A tryptophan on one of the target's helices marks one end of this site, which also takes in neighbouring helices and the edge of a β-sheet. The target is an HNH endonuclease from Actinomycetes, possibly a single domain of it. The binder is a 65-residue minibinder with three strands and a helix.

Target sequence: MHTVLYCSPNGLVYETRAYTKADIDQLVQTQGLHCLSSADRQFDFWFSASPRKCQRQTNTIATELLMATTNFSARTVPLLRGCVVIATHDSDGDLDGLSWQQLDLLAAKNRAITNRHARVLARRIARDARKQRPEADRIAARPAPAAPAQLASTQ

Starting binder: DATASLVIRLRVEGDRATLRVSLMARKGGATLLIMIRIELARRDADRVIAELERAFRRFARRFLQ

Computed backbone of the complex, before any changes:
Amino acid sequence: MHTVLYCSPNGLVYETRAYTKADIDQLVQTQGLHCLSSADRQFDFWFSASPRKCQRQTNTIATELLMATTNFSARTVPLLRGCVVIATHDSDGDLDGLSWQQLDLLAAKNRAITNRHARVLARRIARDARKQRPEADRIAARPAPAAPAQLASTQ
Amino acid sequence: DATASLVIRLRVEGDRATLRVSLMARKGGATLLIMIRIELARRDADRVIAELERAFRRFARRFLQ
């Protein structure tokens, strides 16, 4: 079992488990996957190659993480749609689990997104959402895999 | 040895706000990461932050026992 991050299009990201690529297919709710890797190649973003109309909602937090971990700018980063899974791979290229250090890095990248980049991306997403019209609202209601536990503070 | 943290970053644009919430916890070999992105009205931001902090204190009390 490998630790992966599930990114809901509704703005929730949490750890879950995957054994094989088939488990990623189930999490993304598709049989046709695309993958974009981070610039340092340690993060793999899995998403639907051909999202159905009900899965066309832009996944803002996943897109922001893709921007933050690649050389894409806020203007050029591909808009990820629907459910997104973030994983890594071993030296053979096979699915592997995220370490604590990798999870911590992703959390830090999320916190470091600048106001300017977020504004540029939000404008792009709003423009895209107008093209998706009311049917996109229905896909936002899809249930996510069970969230792990609750949480804590030392800040 | 157990640790837990909640980090909330607020961004405001006009009457809208965005909260970026990350919760990180670990206990023994187990790890937990949850991130949430919330869009809301600016006037609601302080209330929602306070609610998140209260929920976190309840969680941390139980988790760190």

Every structure and outcome here, and so any conclusion about binding, comes from computational prediction rather than measurement.

In the starting model, the binder's third strand paired with the target strand running from Gly11 to Glu15, while its first two strands lay against the target's helical stretch from Trp100 to Asn115. Each candidate carried one or more binder substitutions and was compared with the template, the best design up to that point.

## Candidate 1

Arg11Thr, Leu33Gln and Met35His came together. Arg11 had rested on target Asn115, while Leu33 and Met35 hydrogen-bonded to the target strand and packed against its Leu5 and Val13, respectively. The candidate was far inferior by the score, with no reliable pose. Polar side chains may have suited that greasy surface poorly, though no single substitution can be blamed.

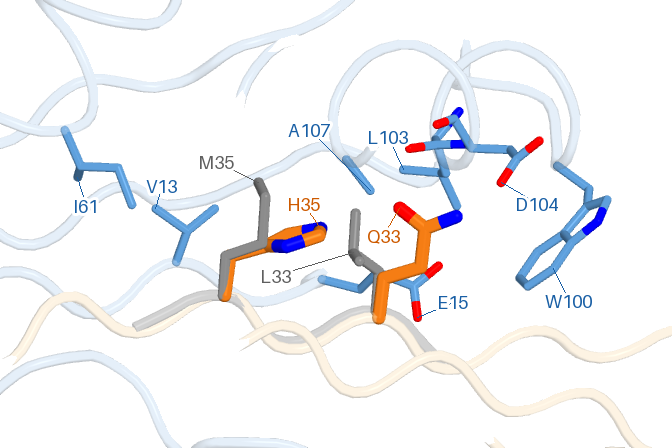
Met35His and Leu33Gln overlaid on the template near target Val13, Glu15 and Leu103, with old side chains gray, new ones orange and target residues blue. These views use one predicted model apiece and draw its polar contacts as dashes; a bond that most other predictions lack is treated as absent in the text.

## Candidate 2

Ile36Asp replaced a third-strand residue that packed against target Leu12. By the score it fell far below the template, and the complex could not be placed with confidence. Aspartate is charged and favors strands poorly, so it probably cost both hydrophobic contact and strand stability.

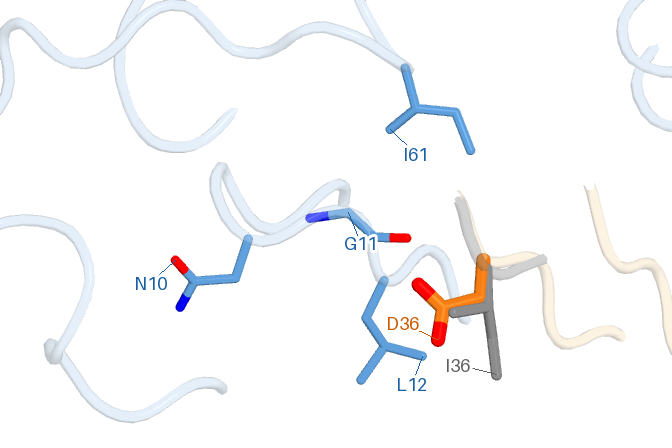
Ile36Asp overlaid on the template, beside target Gly11 and Leu12.

## Candidate 3

Ala4Pro, Leu23Ile and Phe59Leu involved residues with little part in the interface: only Ala4 grazed the target, at Thr154. The result was far inferior by the score and had no dependable pose. Lost contacts do not explain this; proline in a strand or altered internal packing may have disturbed the binder's fold.

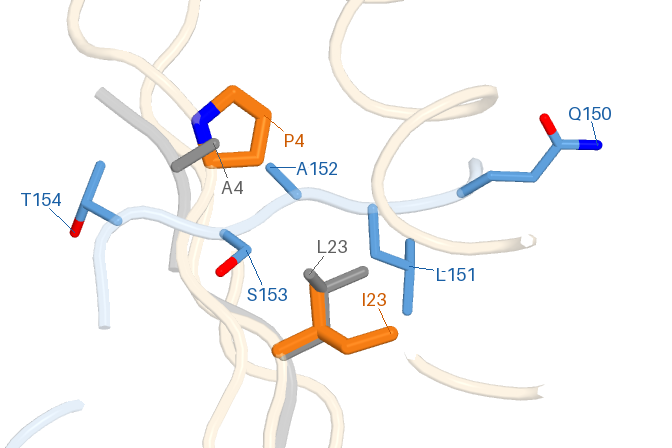
Ala4Pro and Leu23Ile overlaid on the template, with target Gln150 to Thr154.

## Candidate 4

Leu6Arg changed a first-strand residue lying against Ser153, near the target's C-terminus. The score put it far behind the template, and no convincing pose emerged. That small contact hardly accounts for the loss, so the leucine may also have supported the binder's own structure.

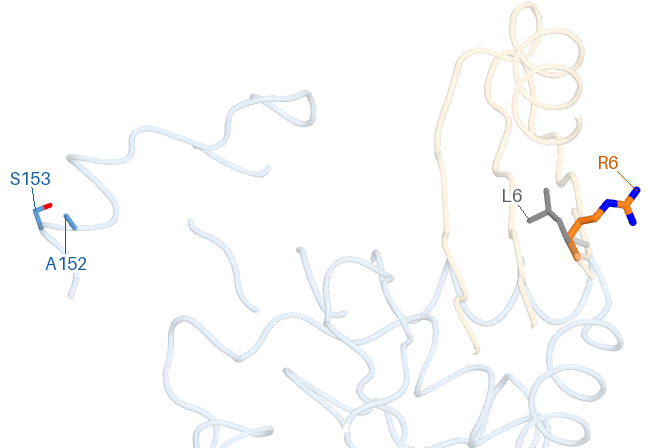
Leu6Arg with target Ala152 and Ser153.

## Candidate 5

This candidate combined Ala4Thr, Met35Gln and Phe56Thr. Ala4 and Phe56 only brushed target Thr154, whereas Met35 packed on target Val13 and Asn110. It proved far inferior by the score, leaving the docking uncertain. Either a polar residue at 35 or the loss of a large aromatic from the binder's helix could have been responsible.

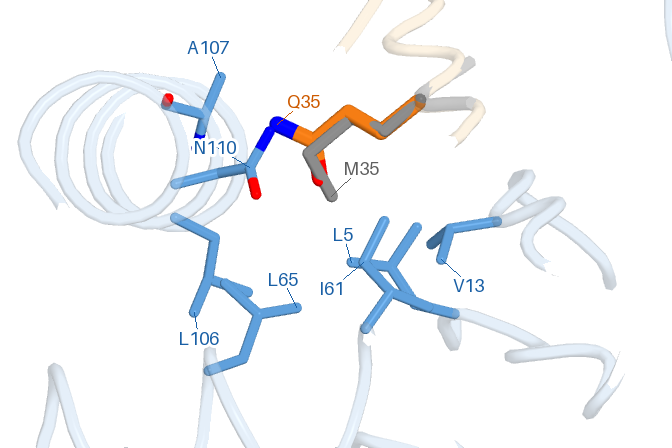
Met35Gln overlaid on the template, among target Val13, Leu65, Ala107 and Asn110.

## Candidate 6

Glu13Asp, Ala41Pro and Leu64Ala were tried together. Glu13 lightly touched target Arg119, and the other two had no lasting contact. By the score the candidate was about level with the template, which was kept. The pose shifted and Asp13 formed a salt bridge with target Arg119, but this brought no net gain.

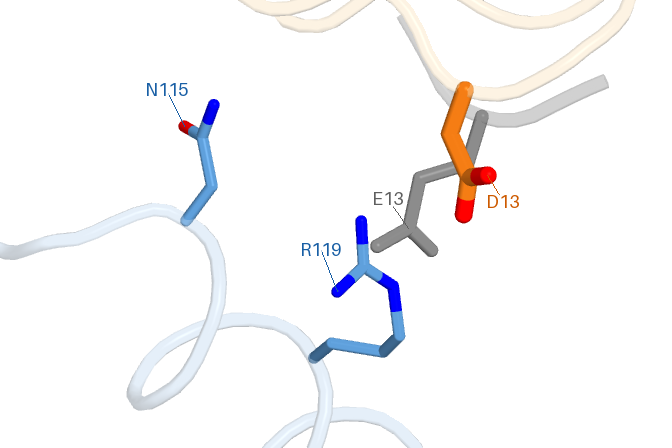
Glu13Asp with target Asn115 and Arg119.

## Candidate 7

Arg26Pro altered a second-strand residue that lay on target Trp100. This design was far inferior by the score, and its position on the target was unresolved. Proline cannot reach across an indole ring as arginine can, and it lacks a backbone NH, so both packing and strand geometry probably suffered.

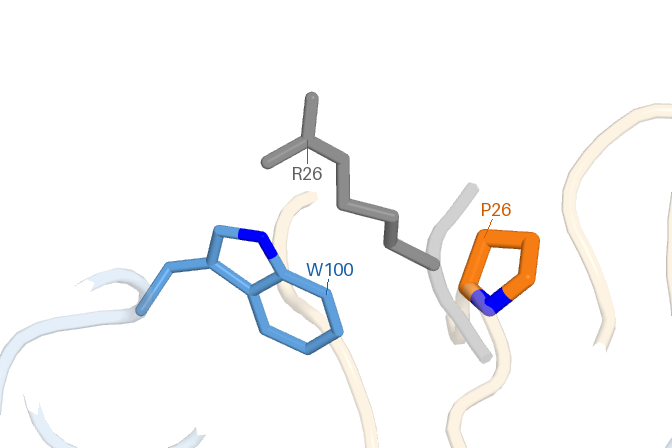
Arg26Pro overlaid on the template, next to target Trp100.

## Candidate 8

The substitutions were Ser5Val, Leu6Ser and Arg37Gln. Ser5 and Leu6 met the target's C-terminal tail. Arg37 bonded through its backbone to target Gly11, packed on Thr60 and Ile61, and formed a salt bridge with Glu64. The score marked the candidate as far inferior, and no trustworthy pose remained. Glutamine cannot keep that charge pair, though losing Leu6 may have mattered too.

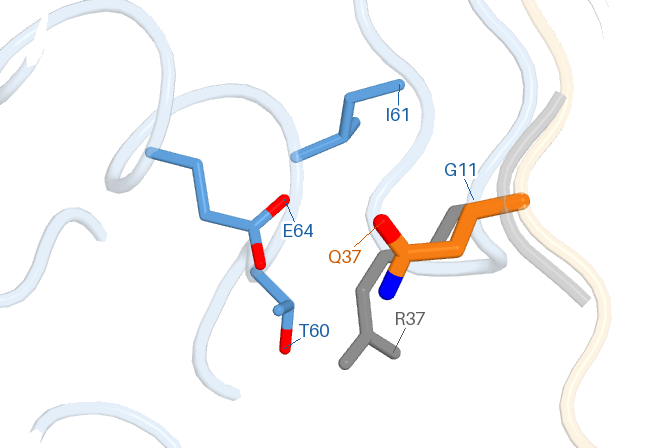
Arg37Gln overlaid on the template, near target Gly11, Thr60, Ile61 and Glu64.

## Candidate 9

Val7Arg lengthened a first-strand side chain that packed against target Arg111. It was superior by the score and became the template. Arg7 kept that packing and reached target Asp104 to form a salt bridge, which may have offset the nearby positive charge of Arg111. Binder Arg20 gained packing on target Arg111, and Met24 on target Leu103, while Arg9 and Leu33 lost hydrogen bonds. The Asp104 bridge did not persist in later templates, so it is at best a partial explanation.

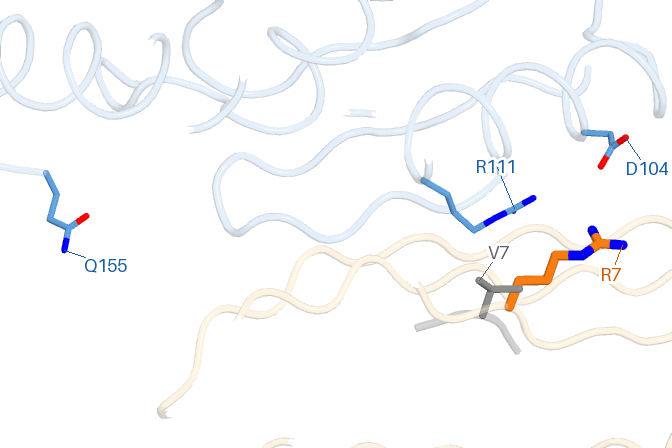
Val7Arg with target Asp104 and Arg111.

## Candidate 10

Arg11Gln, Ser22Gln and Arg37Val each changed a contact residue. Arg11 lay on target Asn115, Ser22 hydrogen-bonded to target Arg111, and Arg37 paired with target Glu64. Far inferior by the score, the candidate had no well-defined pose. Valine could not replace the salt bridge and glutamine may have crowded the serine's place, but these effects were not separated.

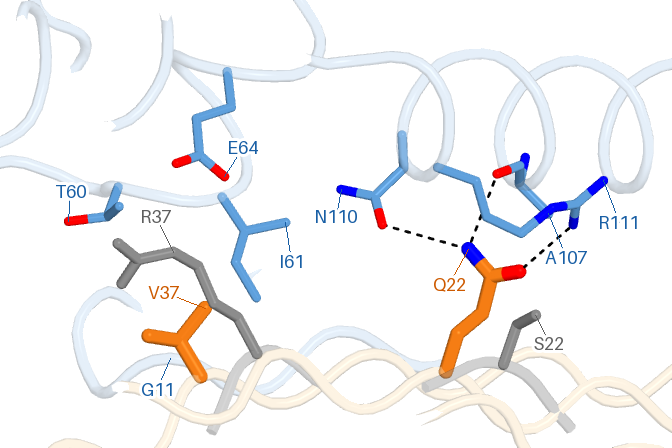
Ser22Gln and Arg37Val with target Glu64, Asn110 and Arg111.

## Candidate 11

Leu10Lys, Glu13Asn and Glu53Arg made the binder more positive. Of the old residues only Glu13 met the target consistently, packing on Arg119 and forming a salt bridge with it. The candidate was far superior by the score, and all three substitutions were carried forward. Asn13 merely skimmed target Asn115 and Arg119, while Lys10 and Arg53 made no stable contact. The contacts do not explain the gain, although the Arg119 salt bridge was evidently dispensable.

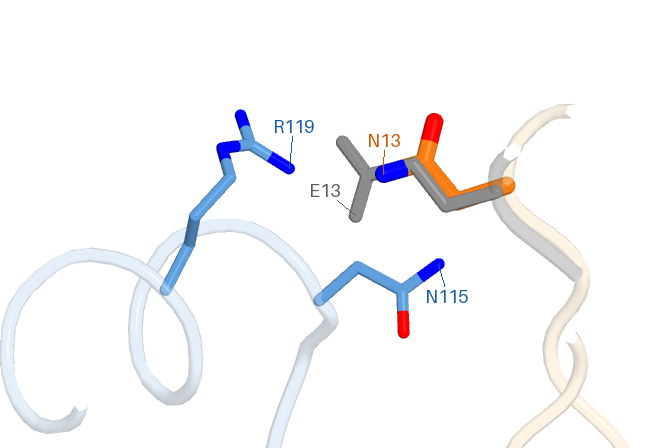
Glu13Asn with target Asn115 and Arg119.

## Candidate 12

Leu33Tyr put an aromatic ring where leucine had packed on target Leu5 and Leu103, its backbone paired with target Glu15. The score placed it far below the template, without a credible pose. Tyrosine's extra length and polar hydroxyl may have fitted badly between the two leucines.

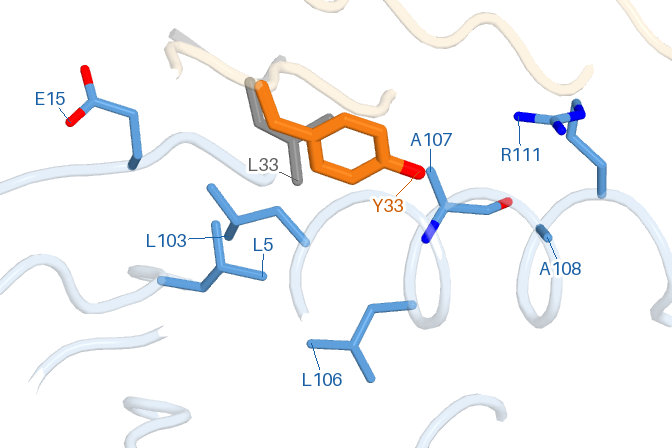
Leu33Tyr overlaid on the template, among target Leu5, Leu103 and Ala107.

## Candidate 13

Arg20Leu removed a second-strand arginine that formed a salt bridge with target Glu64, hydrogen-bonded to Asn110 and packed on Asn110, Arg111 and Ile113. This was far inferior by the score. Leu20 only grazed target Asn110 and Arg111. Binder Arg9 gained hydrogen bonds, but Arg11 and Val12 lost their hold around target Asn115. Arginine's charge and reach seem to have tied two target helices to one binder position.

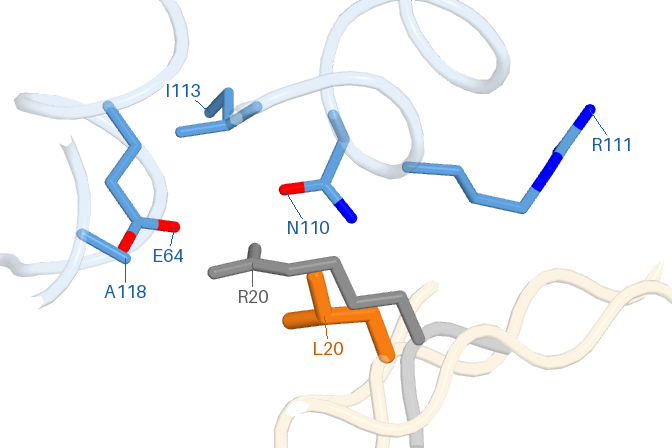
Arg20Leu with target Glu64, Asn110, Arg111 and Ile113.

## Candidate 14

Arg7Trp, Arg9Gln and Arg26Lys replaced three arginines, the first two packed on target Arg111 and the third on target Trp100. By the score, the template was far superior to this candidate. Trp7 and Lys26 kept their partners, but Gln9 made only glancing contact with target Ile113 and Asn115. Binder Arg11 and Val12 again lost their contacts around target Asn115, and gains elsewhere apparently did not compensate.

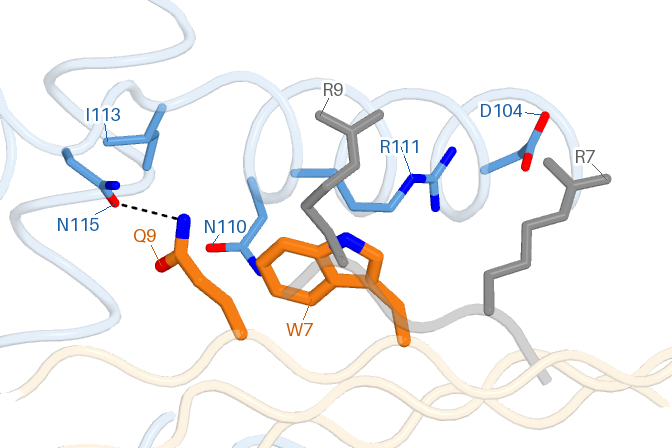
Arg7Trp and Arg9Gln with target Asp104, Arg111, Ile113 and Asn115.

## Candidate 15

Leu32Ser, Leu33Phe and Ile36Leu all lay in the third strand. Leu32 brushed target Glu15 and Trp100, Leu33 packed on target Leu5 and Leu103, and Ile36 now only grazed target Gly11. The combination was superior by the score and became the template. Phe33 kept the leucine's contacts and added target Ala107. Leu36 packed on target Leu12, Met35 gained target Leu65, and Ser32 stayed marginal. Fuller hydrophobic packing was the likely cause, though no substitution was tested alone. If the ring helped, tyrosine's earlier trouble probably lay in its hydroxyl.

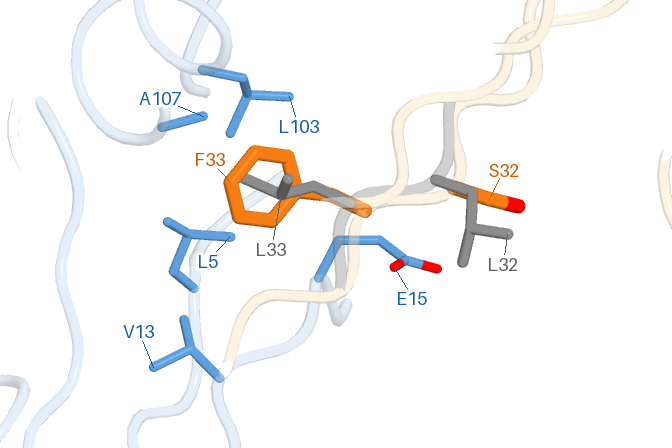
Leu33Phe and Leu32Ser with target Leu5, Glu15, Leu103 and Ala107.

## Candidate 16

Arg20Gln, Ala25Gly and Arg26Lys changed the second strand. Arg20 had bridged target Glu64 and Asn110, Ala25 had skimmed target Trp100, and Arg26 had packed on it. The design came out far inferior by the score. Gln20 hydrogen-bonded to target Glu64 and Asn110 and packed on Ile61, while Gly25 and Lys26 kept the old contacts. Binder Arg11 and Val12 lost hydrogen bonds. Neutral bonding may have been a poor replacement for the salt bridge, and glycine may have loosened the strand.

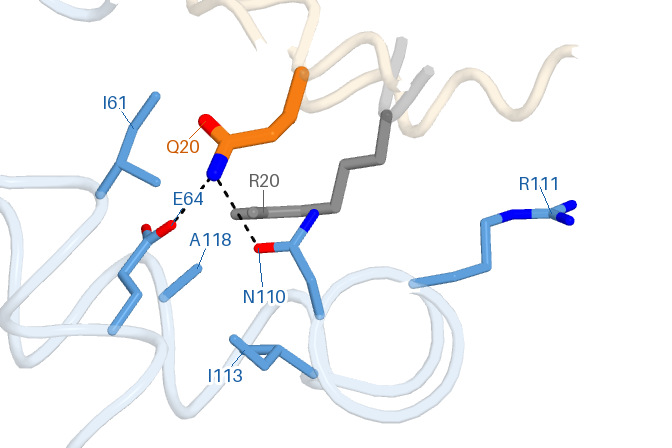
Arg20Gln with target Ile61, Glu64 and Asn110.

## Candidate 17

Arg20Val, Met35Gln and Leu36Tyr were combined. Arg20 paired with target Glu64, Met35 packed among target Val13, Leu65, Ala107 and Asn110, and Leu36 rested on target Leu12. The outcome was far inferior by the score, with no settled pose. Losing the salt bridge while adding polarity to a hydrophobic patch was a plausible cause, consistent with earlier substitutions at 20 and 35.

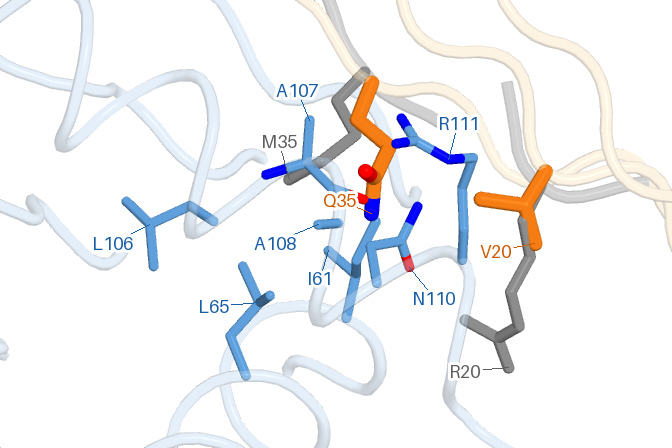
Met35Gln and Arg20Val overlaid on the template, near target Leu65, Ala107 and Asn110.

## Candidate 18

Arg7Val, Asn13Glu and Phe33Leu restored three starting residues. Arg7 had packed on target Arg111, Asn13 had grazed target Asn115 and Arg119, and Phe33 had touched target Leu5, Leu103 and Ala107. By the score the candidate was far inferior. Val7 still met target Arg111 and Glu13 brushed target Arg119, but Leu33 no longer reached target Ala107. Binder Arg11 and Val12 also lost hydrogen bonds. This suggested that at least one of the three replaced residues mattered, without showing which.

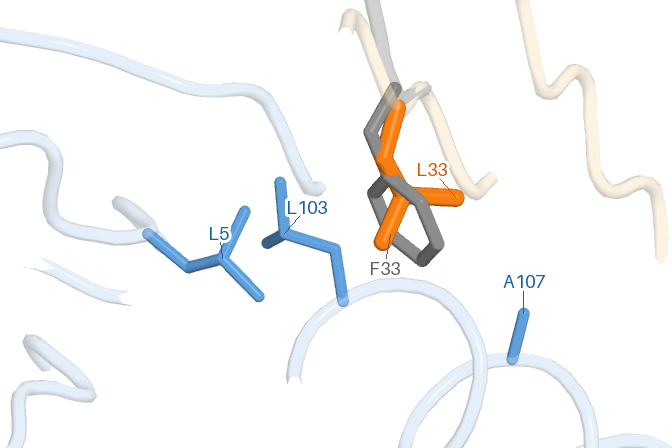
Phe33Leu with target Leu5, Leu103 and Ala107, the old binder overlaid on the new pose.

## What the predictions favor

Candidate 15 was the best design overall, far superior to the start by the score and with a confidently predicted interface. It carried Val7Arg, Leu10Lys, Glu13Asn, Leu32Ser, Leu33Phe, Ile36Leu and Glu53Arg.

Final binder: DATASLRIRKRVNGDRATLRVSLMARKGGATSFIMLRIELARRDADRVIAELRRAFRRFARRFLQ

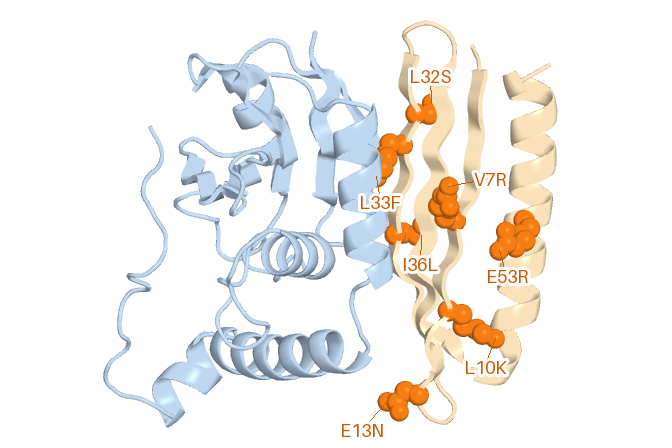
The whole final complex, with the target pale blue, the binder pale orange and side chains that differ from the start as orange spheres.

The predictions favored a binder strand paired with target Val13 and Glu15 and lined with hydrophobic side chains: phenylalanine at 33 against target Leu5, Leu103 and Ala107, methionine at 35 against target Val13 and Leu65, and leucine or isoleucine at 36 beside target Leu12. The long side chains of binder Met24 and Arg26 covered target Trp100.

The polar side of the site favored arginine. Binder Arg20 and Arg37 both paired with target Glu64, and Arg7 and Arg9 packed on target Arg111, which also bonded to binder Ser22. Binder Arg11 and the Val12 backbone held the region around target Asn115, a hold that weakened in several inferior candidates.

The predictions argued against replacing Arg20, putting polar groups at 33, 35 or 36, placing proline at 26, or exchanging Leu6 for arginine, although the evidence at 35 came only from combined substitutions. A salt bridge to target Arg119 was not needed for better predicted binding.